Nanobody design against the BrnT family toxin from Luteibacter

The surface that the binder covers on this toxin is mixed. Strands and a helix offer a greasy patch of aromatic and aliphatic side chains. Beside it, a loop exposes backbone groups and leads to an acidic residue, and further off a helix and the chain's end add histidines and an arginine. BrnT proteins are the toxin half of a bacterial toxin-antitoxin pair. The binder is a nanobody, which reaches the target with three loops (CDR1, CDR2 and CDR3) and part of its framework.

Every structure here, and every gain, loss or lack of change, was computed; nothing was measured.

Target, BrnT family toxin: MAIHFEWDETKALANKAKHGVSFRSALAVFLDAHALDRHDKGDHTEDRFVTLGLVQGYLLVVVYTLRHDAVRLISAREATRHEAIPYWKHRSIHARP
Starting nanobody: DVQLVESGGGLVQPGGSLRLSCAASESSPPAPARAWYRQGPGEQRELVAVIMFMDWMVYADSVKGRFTISRDNAKNMVYLLMSNLRPEDTAVYYCNRRGHQPWGQGTQVTVSS

Modelled complex:
Amino acid sequence: MAIHFEWDETKALANKAKHGVSFRSALAVFLDAHALDRHDKGDHTEDRFVTLGLVQGYLLVVVYTLRHDAVRLISAREATRHEAIPYWKHRSIHARP
Amino acid sequence: DVQLVESGGGLVQPGGSLRLSCAASESSPPAPARAWYRQGPGEQRELVAVIMFMDWMVYADSVKGRFTISRDNAKNMVYLLMSNLRPEDTAVYYCNRRGHQPWGQGTQVTVSS
């Protein structure tokens, strides 16, 4: 079964203007087995999730929701230095050399 | 954070099979991914398999074709079906959400002739 990705094109353009990250390029975050994940409890009407992962040498923070048969992107940006610390710590401990 | 409980380990001959189980405690928050890790004697803990939303799965090269990760959302369970086991698969196996603490006690798998 193929995963369907979707987003609001107006929000994607705003995200690119603000953060320099296209939603299409951000999709590769889900290919990083060493990505970190969390649930974002701030929106009670719809669960939001955050995945922090490496895309072509850039560490990205991607916020999304899960729909019936799709992953809907909300925002994508480069991780801060503080956010990068736990990613590289986890990867150095759990990746095979 | 919520601790996950691993079970189903044991002693098995090379070529054998085992199914490990990962139970979340009640009231566990939803997670977009769950992962199995293992730690062999004298080794660092390594990632083995990840199951993500809509059953997207990623495996370490050393277990591809032999291990299958799966989930039962109604029971809040994640499984690792291990087939064609080798002595090199001997390890304590852990289940966790990626980047979360604490770790459980794990479940020992021993593959020995």
């Amino acid at each position: 079964m193929a995963i369907h990705f979707e987003w609001d094109e107006t929000k994607a353009l705003a995200n690119k203007a603000k953060h320099g990250v296209s939603f299409r390029s951000a999709l590769a975050v889900f290919l990083d087995a060493h990505a970190l994940d969390r649930h974002d409890k701030g929106d009670h009407t719809e669960d939001r999730f955050v995945t922090l992962g490496l895309v072509q040498g850039y560490l990205l923070v991607v916020v999304y929701t899960l729909r019936h048969d799709a992953v809907r992107l909300i925002s994508a940006r480069e991780a801060t230095r503080h956010e990068a610390i736990p990613y590289w710590k986890h990867r150095s401990i759990h990746a095979r050399p | 954070d919520v601790q996950l409980v691993e079970s189903g380990g044991g002693l098995v001959q090379p070529g054998g099979s085992l199914r490990l189980s990962c139970a979340a405690s009640e009231s566990s928050p939803p997670a977009p991914a769950r992962a199995w890790y293992r730690q062999g004697p004298g080794e660092q803990r390594e990632l083995v398999a990840v199951i993500m939303f809509m059953d997207w799965m990623v495996y370490a090269d050393s277990v591809k074709g032999r291990f299958t990760i799966s989930r039962d959302n109604a029971k809040n369970m994640v499984y690792l079906l291990m087939s064609n086991l080798r002595p090199e698969d001997t390890a304590v196996y852990y289940c966790n959400r990626r980047g979360h603490q604490p770790w459980g006690q794990g479940t020992q798998v021993t593959v020995s002739s």

Residues are numbered sequentially along each chain. In the starting model, binder F53, M54 and W56 in CDR2 covered the greasy patch, including target F30, L31, L66 and V71. Binder P30 and P32 in CDR1 lay against target F49. In CDR3, binder R98 formed a salt bridge with target D37 and hydrogen bonds to the backbone of target D32, A33 and A35, while the H100 side chain bonded to the backbone of D37. Framework residues held the far side: Y37 met target H90, R45 and L47 met H94, and E46 paired with R96.

Each trial below was compared with the parent, the best design up to that point.

Trial 1. This trial changed A to R at position 31, A to N at position 33 (both CDR1) and F to I at position 53 (CDR2). Predicted affinity decreased sharply, and the parent stayed. Binder A31 had made no steady contact, whereas R31 bonded to target H39; N33 gained a hydrogen bond to target D37. Binder I53 kept target F30 and V71 but lost Y64 and L66. The contacts do not explain so large a drop, and the three changes cannot be separated.

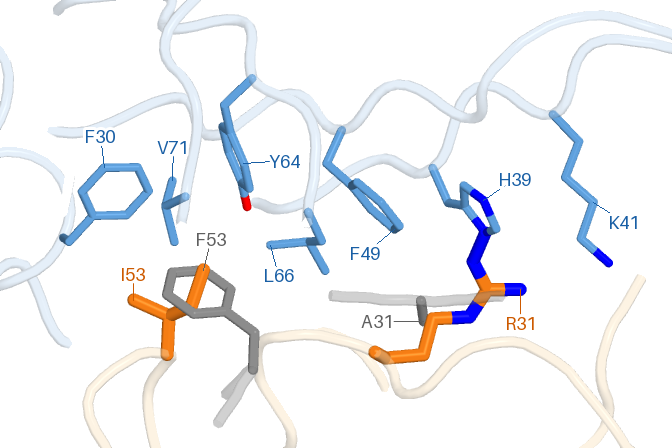
Close-up of F53I and A31R near target F30, H39, F49, Y64, L66 and V71, with the old side chains gray, the new ones orange and the target's residues blue. Only one of the repeated predictions is pictured each time, with dashes for its possible hydrogen bonds; some don't hold up in repeat predictions, and the text doesn't count them.

Trial 2. The single change was G to L at position 99, in CDR3. The variant was predicted to bind much worse, so the parent was kept. Binder G99 had sat close to target L36 and H90 with only slight contact. With L99 the model gave no reliable placement, so there were no new contacts to read. A likely reason is size: glycine has no side chain, and leucine may not have fitted in that narrow space.

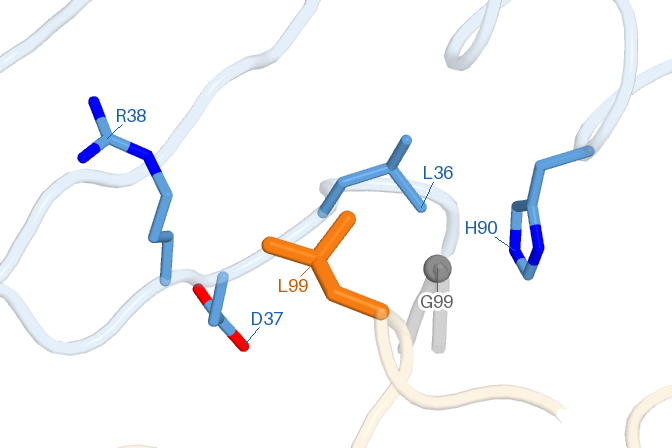
Close-up of G99L near target L36, D37, R38 and H90.

Trial 3. Three changes came together: P to V at position 32 (CDR1), M to F at position 54 and W to F at position 56 (both CDR2). Computed binding went up, and this design became the parent. Binder F54 kept the contacts M54 had made with target I3, D69, A70 and V71 and added L66 and H68. F56 held target I3 and L31 and added F30, while V32 exchanged target D37 for H39. The extra aromatic contact with a greasy surface probably helped, though no single change can be credited.

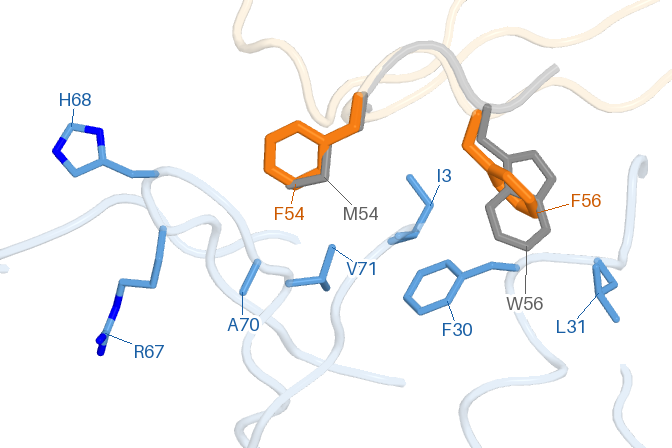
Close-up of M54F and W56F near target I3, F30, L31, H68, A70 and V71.

Trial 4. Here F became R at position 54, in CDR2. Computed binding went down by a large margin, and the parent stayed. The parent's F54 had touched six target residues, among them I3, L66 and V71; R54 kept only L66. Elsewhere, the H100 side chain lost its bond to the backbone of target D37. The likely reason is that a charged side chain was a poor match for a mostly greasy patch.

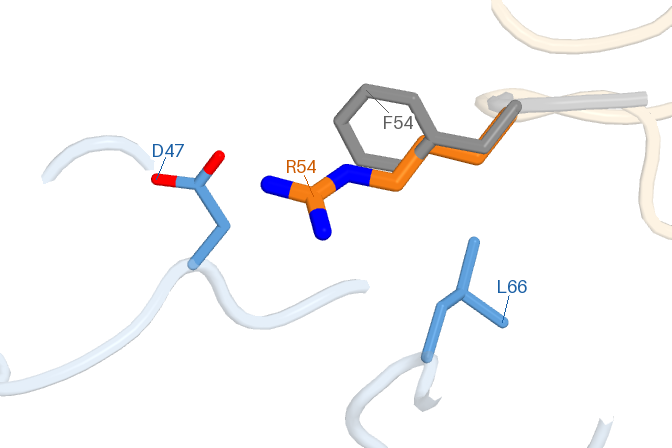
Close-up of F54R near target D47 and L66, with the old binder laid onto the new pose.

Trial 5. The changes were P to V at position 29, A to I at position 31 (both CDR1) and H to L at position 100 (CDR3). The variant was predicted to bind far worse, and the parent was unchanged. Binder V29 kept target H39 but lost F49, and I31 lost the contacts A31 had made with F49, Y64 and L66. L100 lost the hydrogen bond to the backbone of target D37, which a leucine side chain cannot make. That loss may have contributed, but the trial does not isolate it.

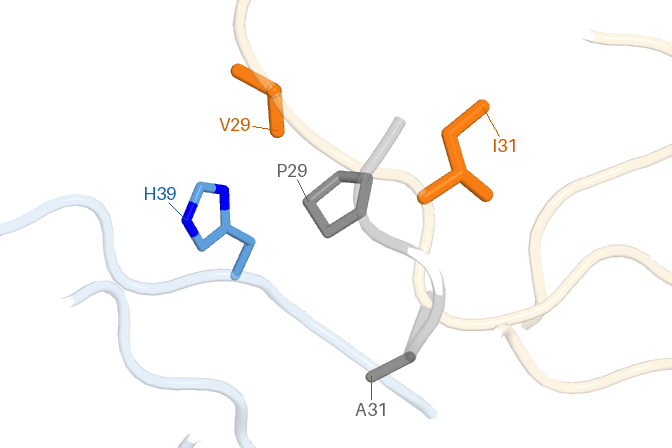
Close-up of P29V and A31I near target H39, with the old binder laid onto the new pose.

Trial 6. This variant carried P to A at position 29, A to L at position 33 (both CDR1) and R to Y at position 98 (CDR3). Predicted affinity fell steeply, leaving the parent in place. No trustworthy pose came out, so its contacts are unknown. At stake was the parent's R98, with its salt bridge to target D37 and its bonds to the loop backbone. Tyrosine has no positive charge to replace that pairing, which may be part of the reason.

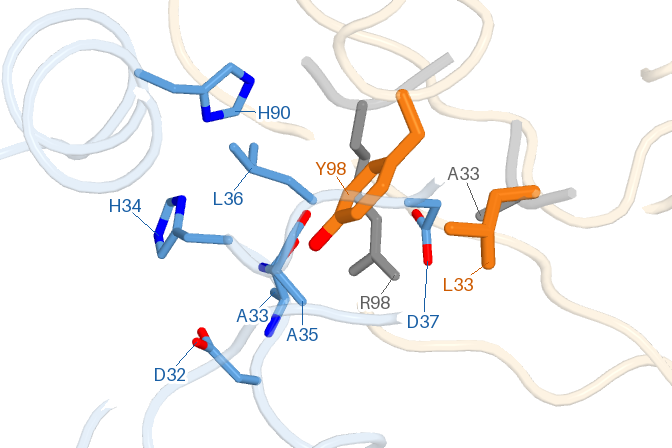
Close-up of R98Y and A33L near target D32, A33, A35, D37 and H90, with the variant laid onto the earlier design's pose.

Trial 7. A became R at position 31, A became N at position 33 (both CDR1) and M became Y at position 52 (CDR2). Predicted affinity increased, and the design became the parent. Binder R31 kept target F49 and L66 but not Y64. N33 formed a hydrogen bond to target D37, where A33 had made only slight contact. Y52 lay against target F30 and its side chain bonded to that residue's backbone. The added polar contacts are a plausible reason, shared among the changes.

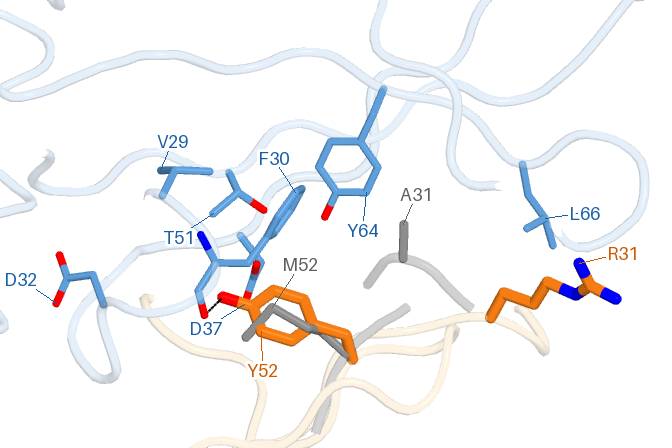
Close-up of A31R and M52Y near target F30, D32, D37, Y64 and L66, with the old binder laid onto the new pose.

Trial 8. N to V at position 33 (CDR1), D to F at position 55 (CDR2) and G to F at position 99 (CDR3) were tried together. The result was a large predicted loss of binding, and the parent stayed. Binder V33 still touched target D37 but lost the hydrogen bond, as valine's side chain is nonpolar. D55 had made only slight contact with target I3, and F55 made none that held. F99 gained target L36, P86 and H90, yet neighboring Y37 lost its packing on H90. The share of each change is unknown.

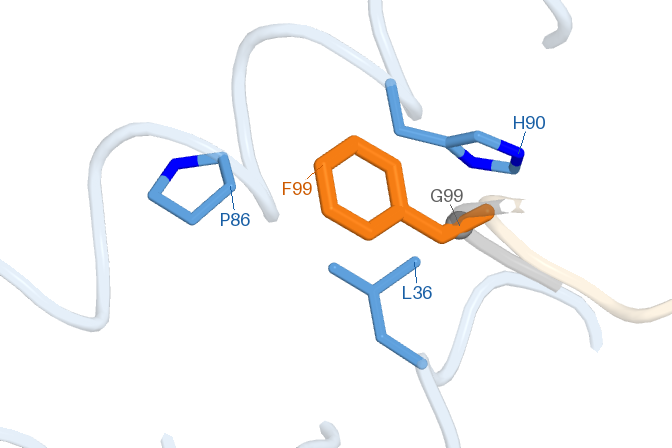
Close-up of G99F near target L36, P86 and H90.

Trial 9. One change was made: R to S at position 98, in CDR3. Computed binding went down sharply, so the parent was retained. The parent's R98 had held target D37 by a salt bridge and bonded to the backbone of D32, A33 and A35. S98 had only slight contact with A35 and D37, and binder Y37 lost its contacts with target H90. Serine is short and uncharged, which probably explains the loss.

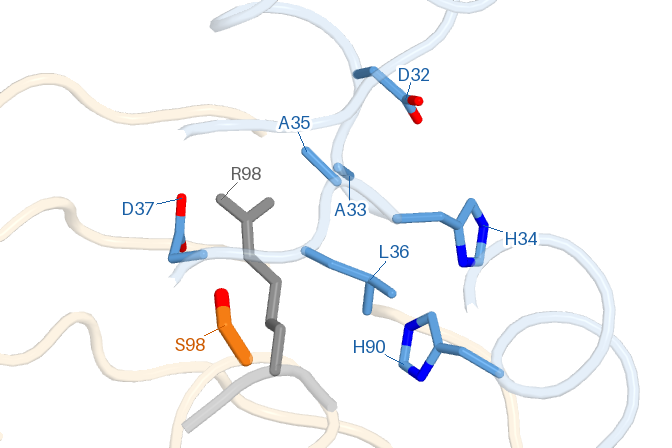
Close-up of R98S near target D32, A33, A35, L36, D37 and H90.

Trial 10. The changes were R to N at position 31 (CDR1), Y to D at position 52 (CDR2) and G to Y at position 99 (CDR3). The variant was predicted to bind far worse than the parent, which stayed. Its pose was too uncertain to give contacts. In the parent, R31 touched target F49 and L66, and Y52 covered F30. Aspartate lacks the ring that lay on F30, one possible factor among three.

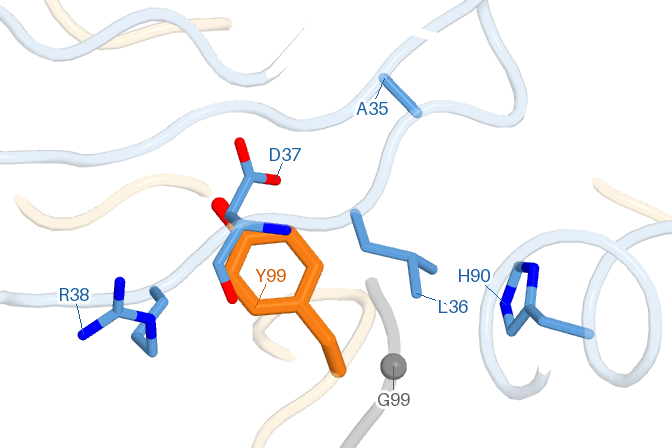
Close-up of G99Y near target A35, L36, D37, R38 and H90, with the variant laid onto the earlier design's pose.

Trial 11. V was changed to Y at position 58, in CDR2. Predicted affinity decreased greatly, and the parent was kept. Binder V58 had touched target L31 and A33; Y58 kept only A33. Nearby, binder V50 lost A33 and F54 lost Y64. The larger side chain may have disturbed a close fit.

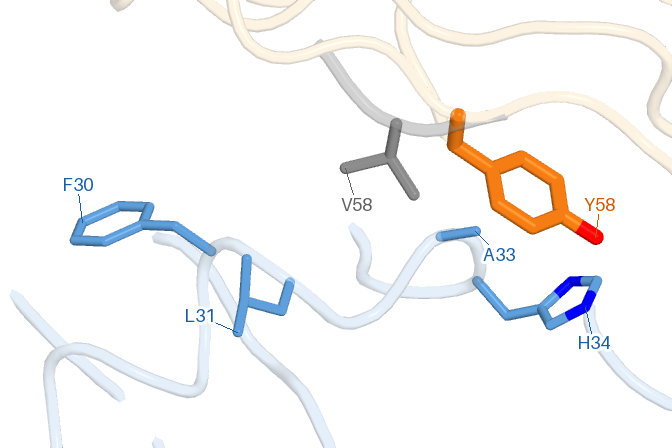
Close-up of V58Y near target F30, L31, A33 and H34.

Trial 12. This trial combined R to S at position 31 (CDR1), F to D at position 54 (CDR2) and G to V at position 99 (CDR3). Computed binding dropped heavily, and the parent did not change. The model could not place the variant reliably. The parent's F54 had touched target I3, F5, F30, Y64 and V71, a greasy setting in which a negative charge would be expected to fit badly. The other two changes may also have counted.

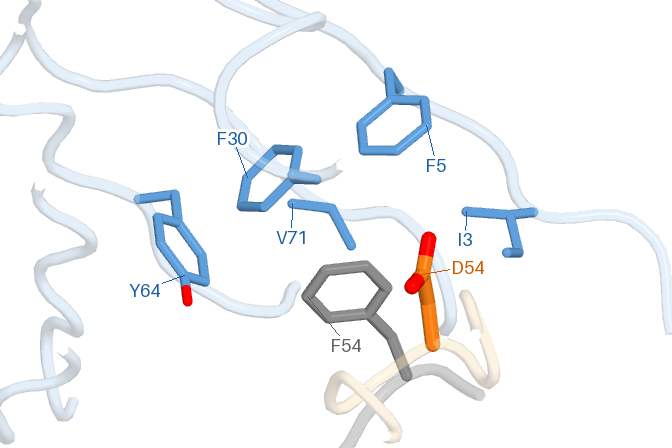
Close-up of F54D near target I3, F5, F30, Y64 and V71, with the variant laid onto the earlier design's pose.

Trial 13. R was changed to K at position 98, in CDR3. The variant was predicted to bind much worse, and the parent stayed. K98 kept the salt bridge with target D37 and a bond to the backbone of A35, but lost the bonds to the backbone of D32 and A33 and the contact with L36. Positive charge alone was apparently not enough; lysine has fewer hydrogen-bonding groups than arginine.

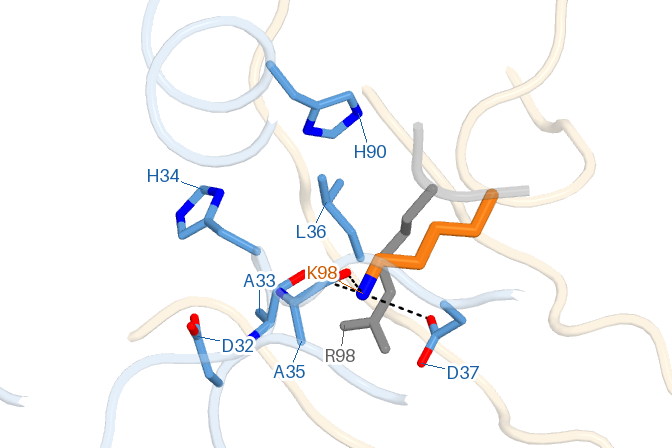
Close-up of R98K near target D32, A33, A35, L36, D37 and H90.

Trial 14. F became I at position 53, in CDR2. Predicted affinity increased, and the design became the parent. Binder I53 kept target F49 and L66 and gave up Y64. Elsewhere, P30 and V32 gained target H39, while R31 lost L66. The contacts explain the gain only in part; a smaller greasy side chain may have suited the spot. The same change had been in the group that failed in trial 1, so its value seems to depend on its neighbors.

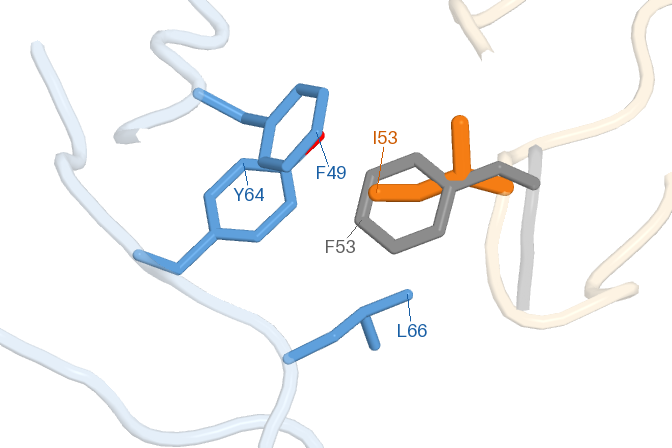
Close-up of F53I near target F49, Y64 and L66.

Trial 15. F to L at position 54, D to S at position 55 (both CDR2) and G to S at position 99 (CDR3) were made together. Computed binding went down strongly, and the parent remained. No dependable pose was found. Leucine is greasy but lacks the aromatic ring of F54, which may have mattered; the trial cannot separate this from the changes at 55 and 99.

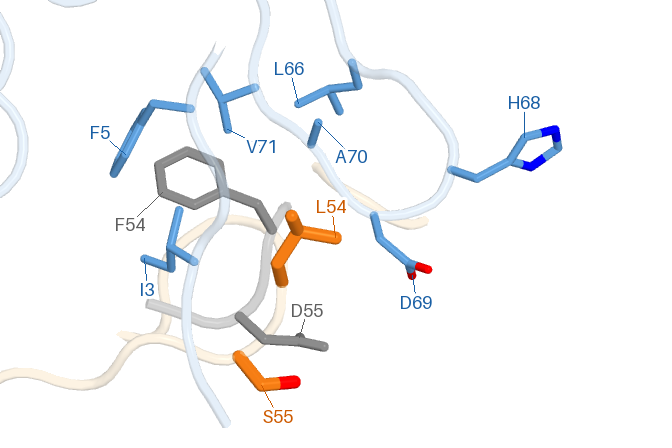
Close-up of F54L and D55S near target I3, F5, L66, H68, A70 and V71.

Trial 16. The changes were Y to F at position 52, I to L at position 53 (both CDR2) and H to G at position 100 (CDR3). The variant was predicted to bind far worse, and the parent stood. Again the pose was unreliable. Phenylalanine lacks the hydroxyl of Y52, and glycine has no side chain, so neither could make the side-chain hydrogen bonds of the parent, to the backbone of target F30 and D37. That is a likely but unproven reason.

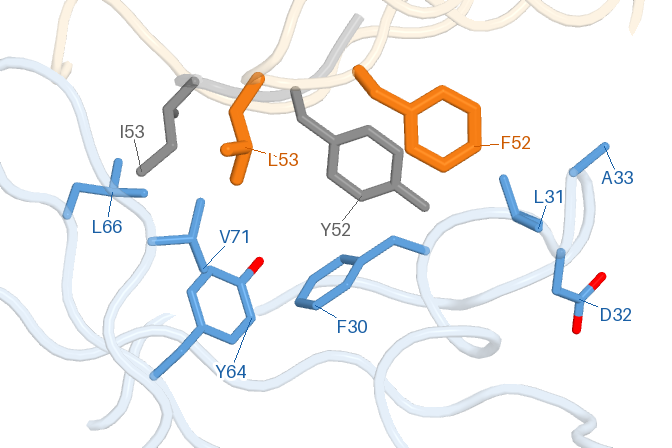
Close-up of Y52F and I53L near target F30, L31, A33, Y64, L66 and V71.

The best design was therefore the one from trial 14. It differed from the start by R31, V32, N33, Y52, I53, F54 and F56, and was predicted to bind far better, with a confidently modelled interface.

Final nanobody: DVQLVESGGGLVQPGGSLRLSCAASESSPPRVNRAWYRQGPGEQRELVAVIYIFDFMVYADSVKGRFTISRDNAKNMVYLLMSNLRPEDTAVYYCNRRGHQPWGQGTQVTVSS

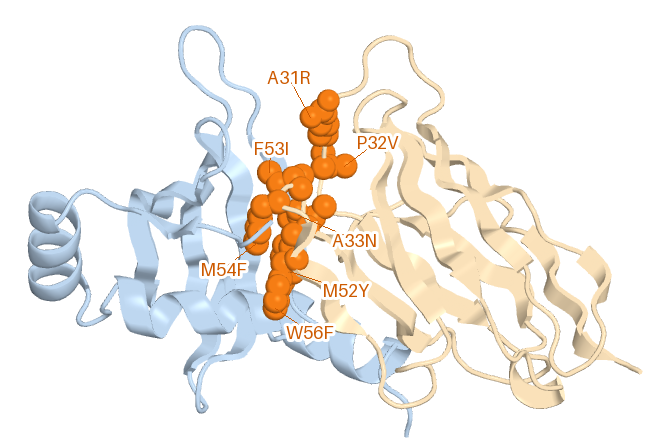
The whole final complex, with the target pale blue, the binder pale orange and the side chains that differ from the start as orange spheres.

What this target wants from a binder

The predictions favor an arginine at binder position 98, facing target D37 and the loop backbone at D32, A33 and A35. Serine and lysine each failed there alone, so both the charge and the wider set of hydrogen bonds appear to matter. They also favor glycine at 99: leucine failed alone, and F, Y, V and S all sat in groups that failed.

For the greasy patch around target I3, F30, L66 and V71, they favor phenylalanine at 54 and advise against charge, since arginine failed there alone. Aspartate and leucine failed only in groups. Isoleucine at 53 helped in the later parent, though not in the first group tried. Valine at 58 should stay small, as tyrosine failed alone.

Other preferences are less certain because the changes came together. These are N33 for target D37, Y52 for F30, R31 near F49 and L66, and V32 and F56 at the edges. Histidine at 100, which bonds to the backbone of D37, was replaced only in groups that failed. The framework contacts of Y37, R45, E46 and L47 with target H90, H94, R96 and the A33 loop were never changed directly, so keeping them is the cautious choice.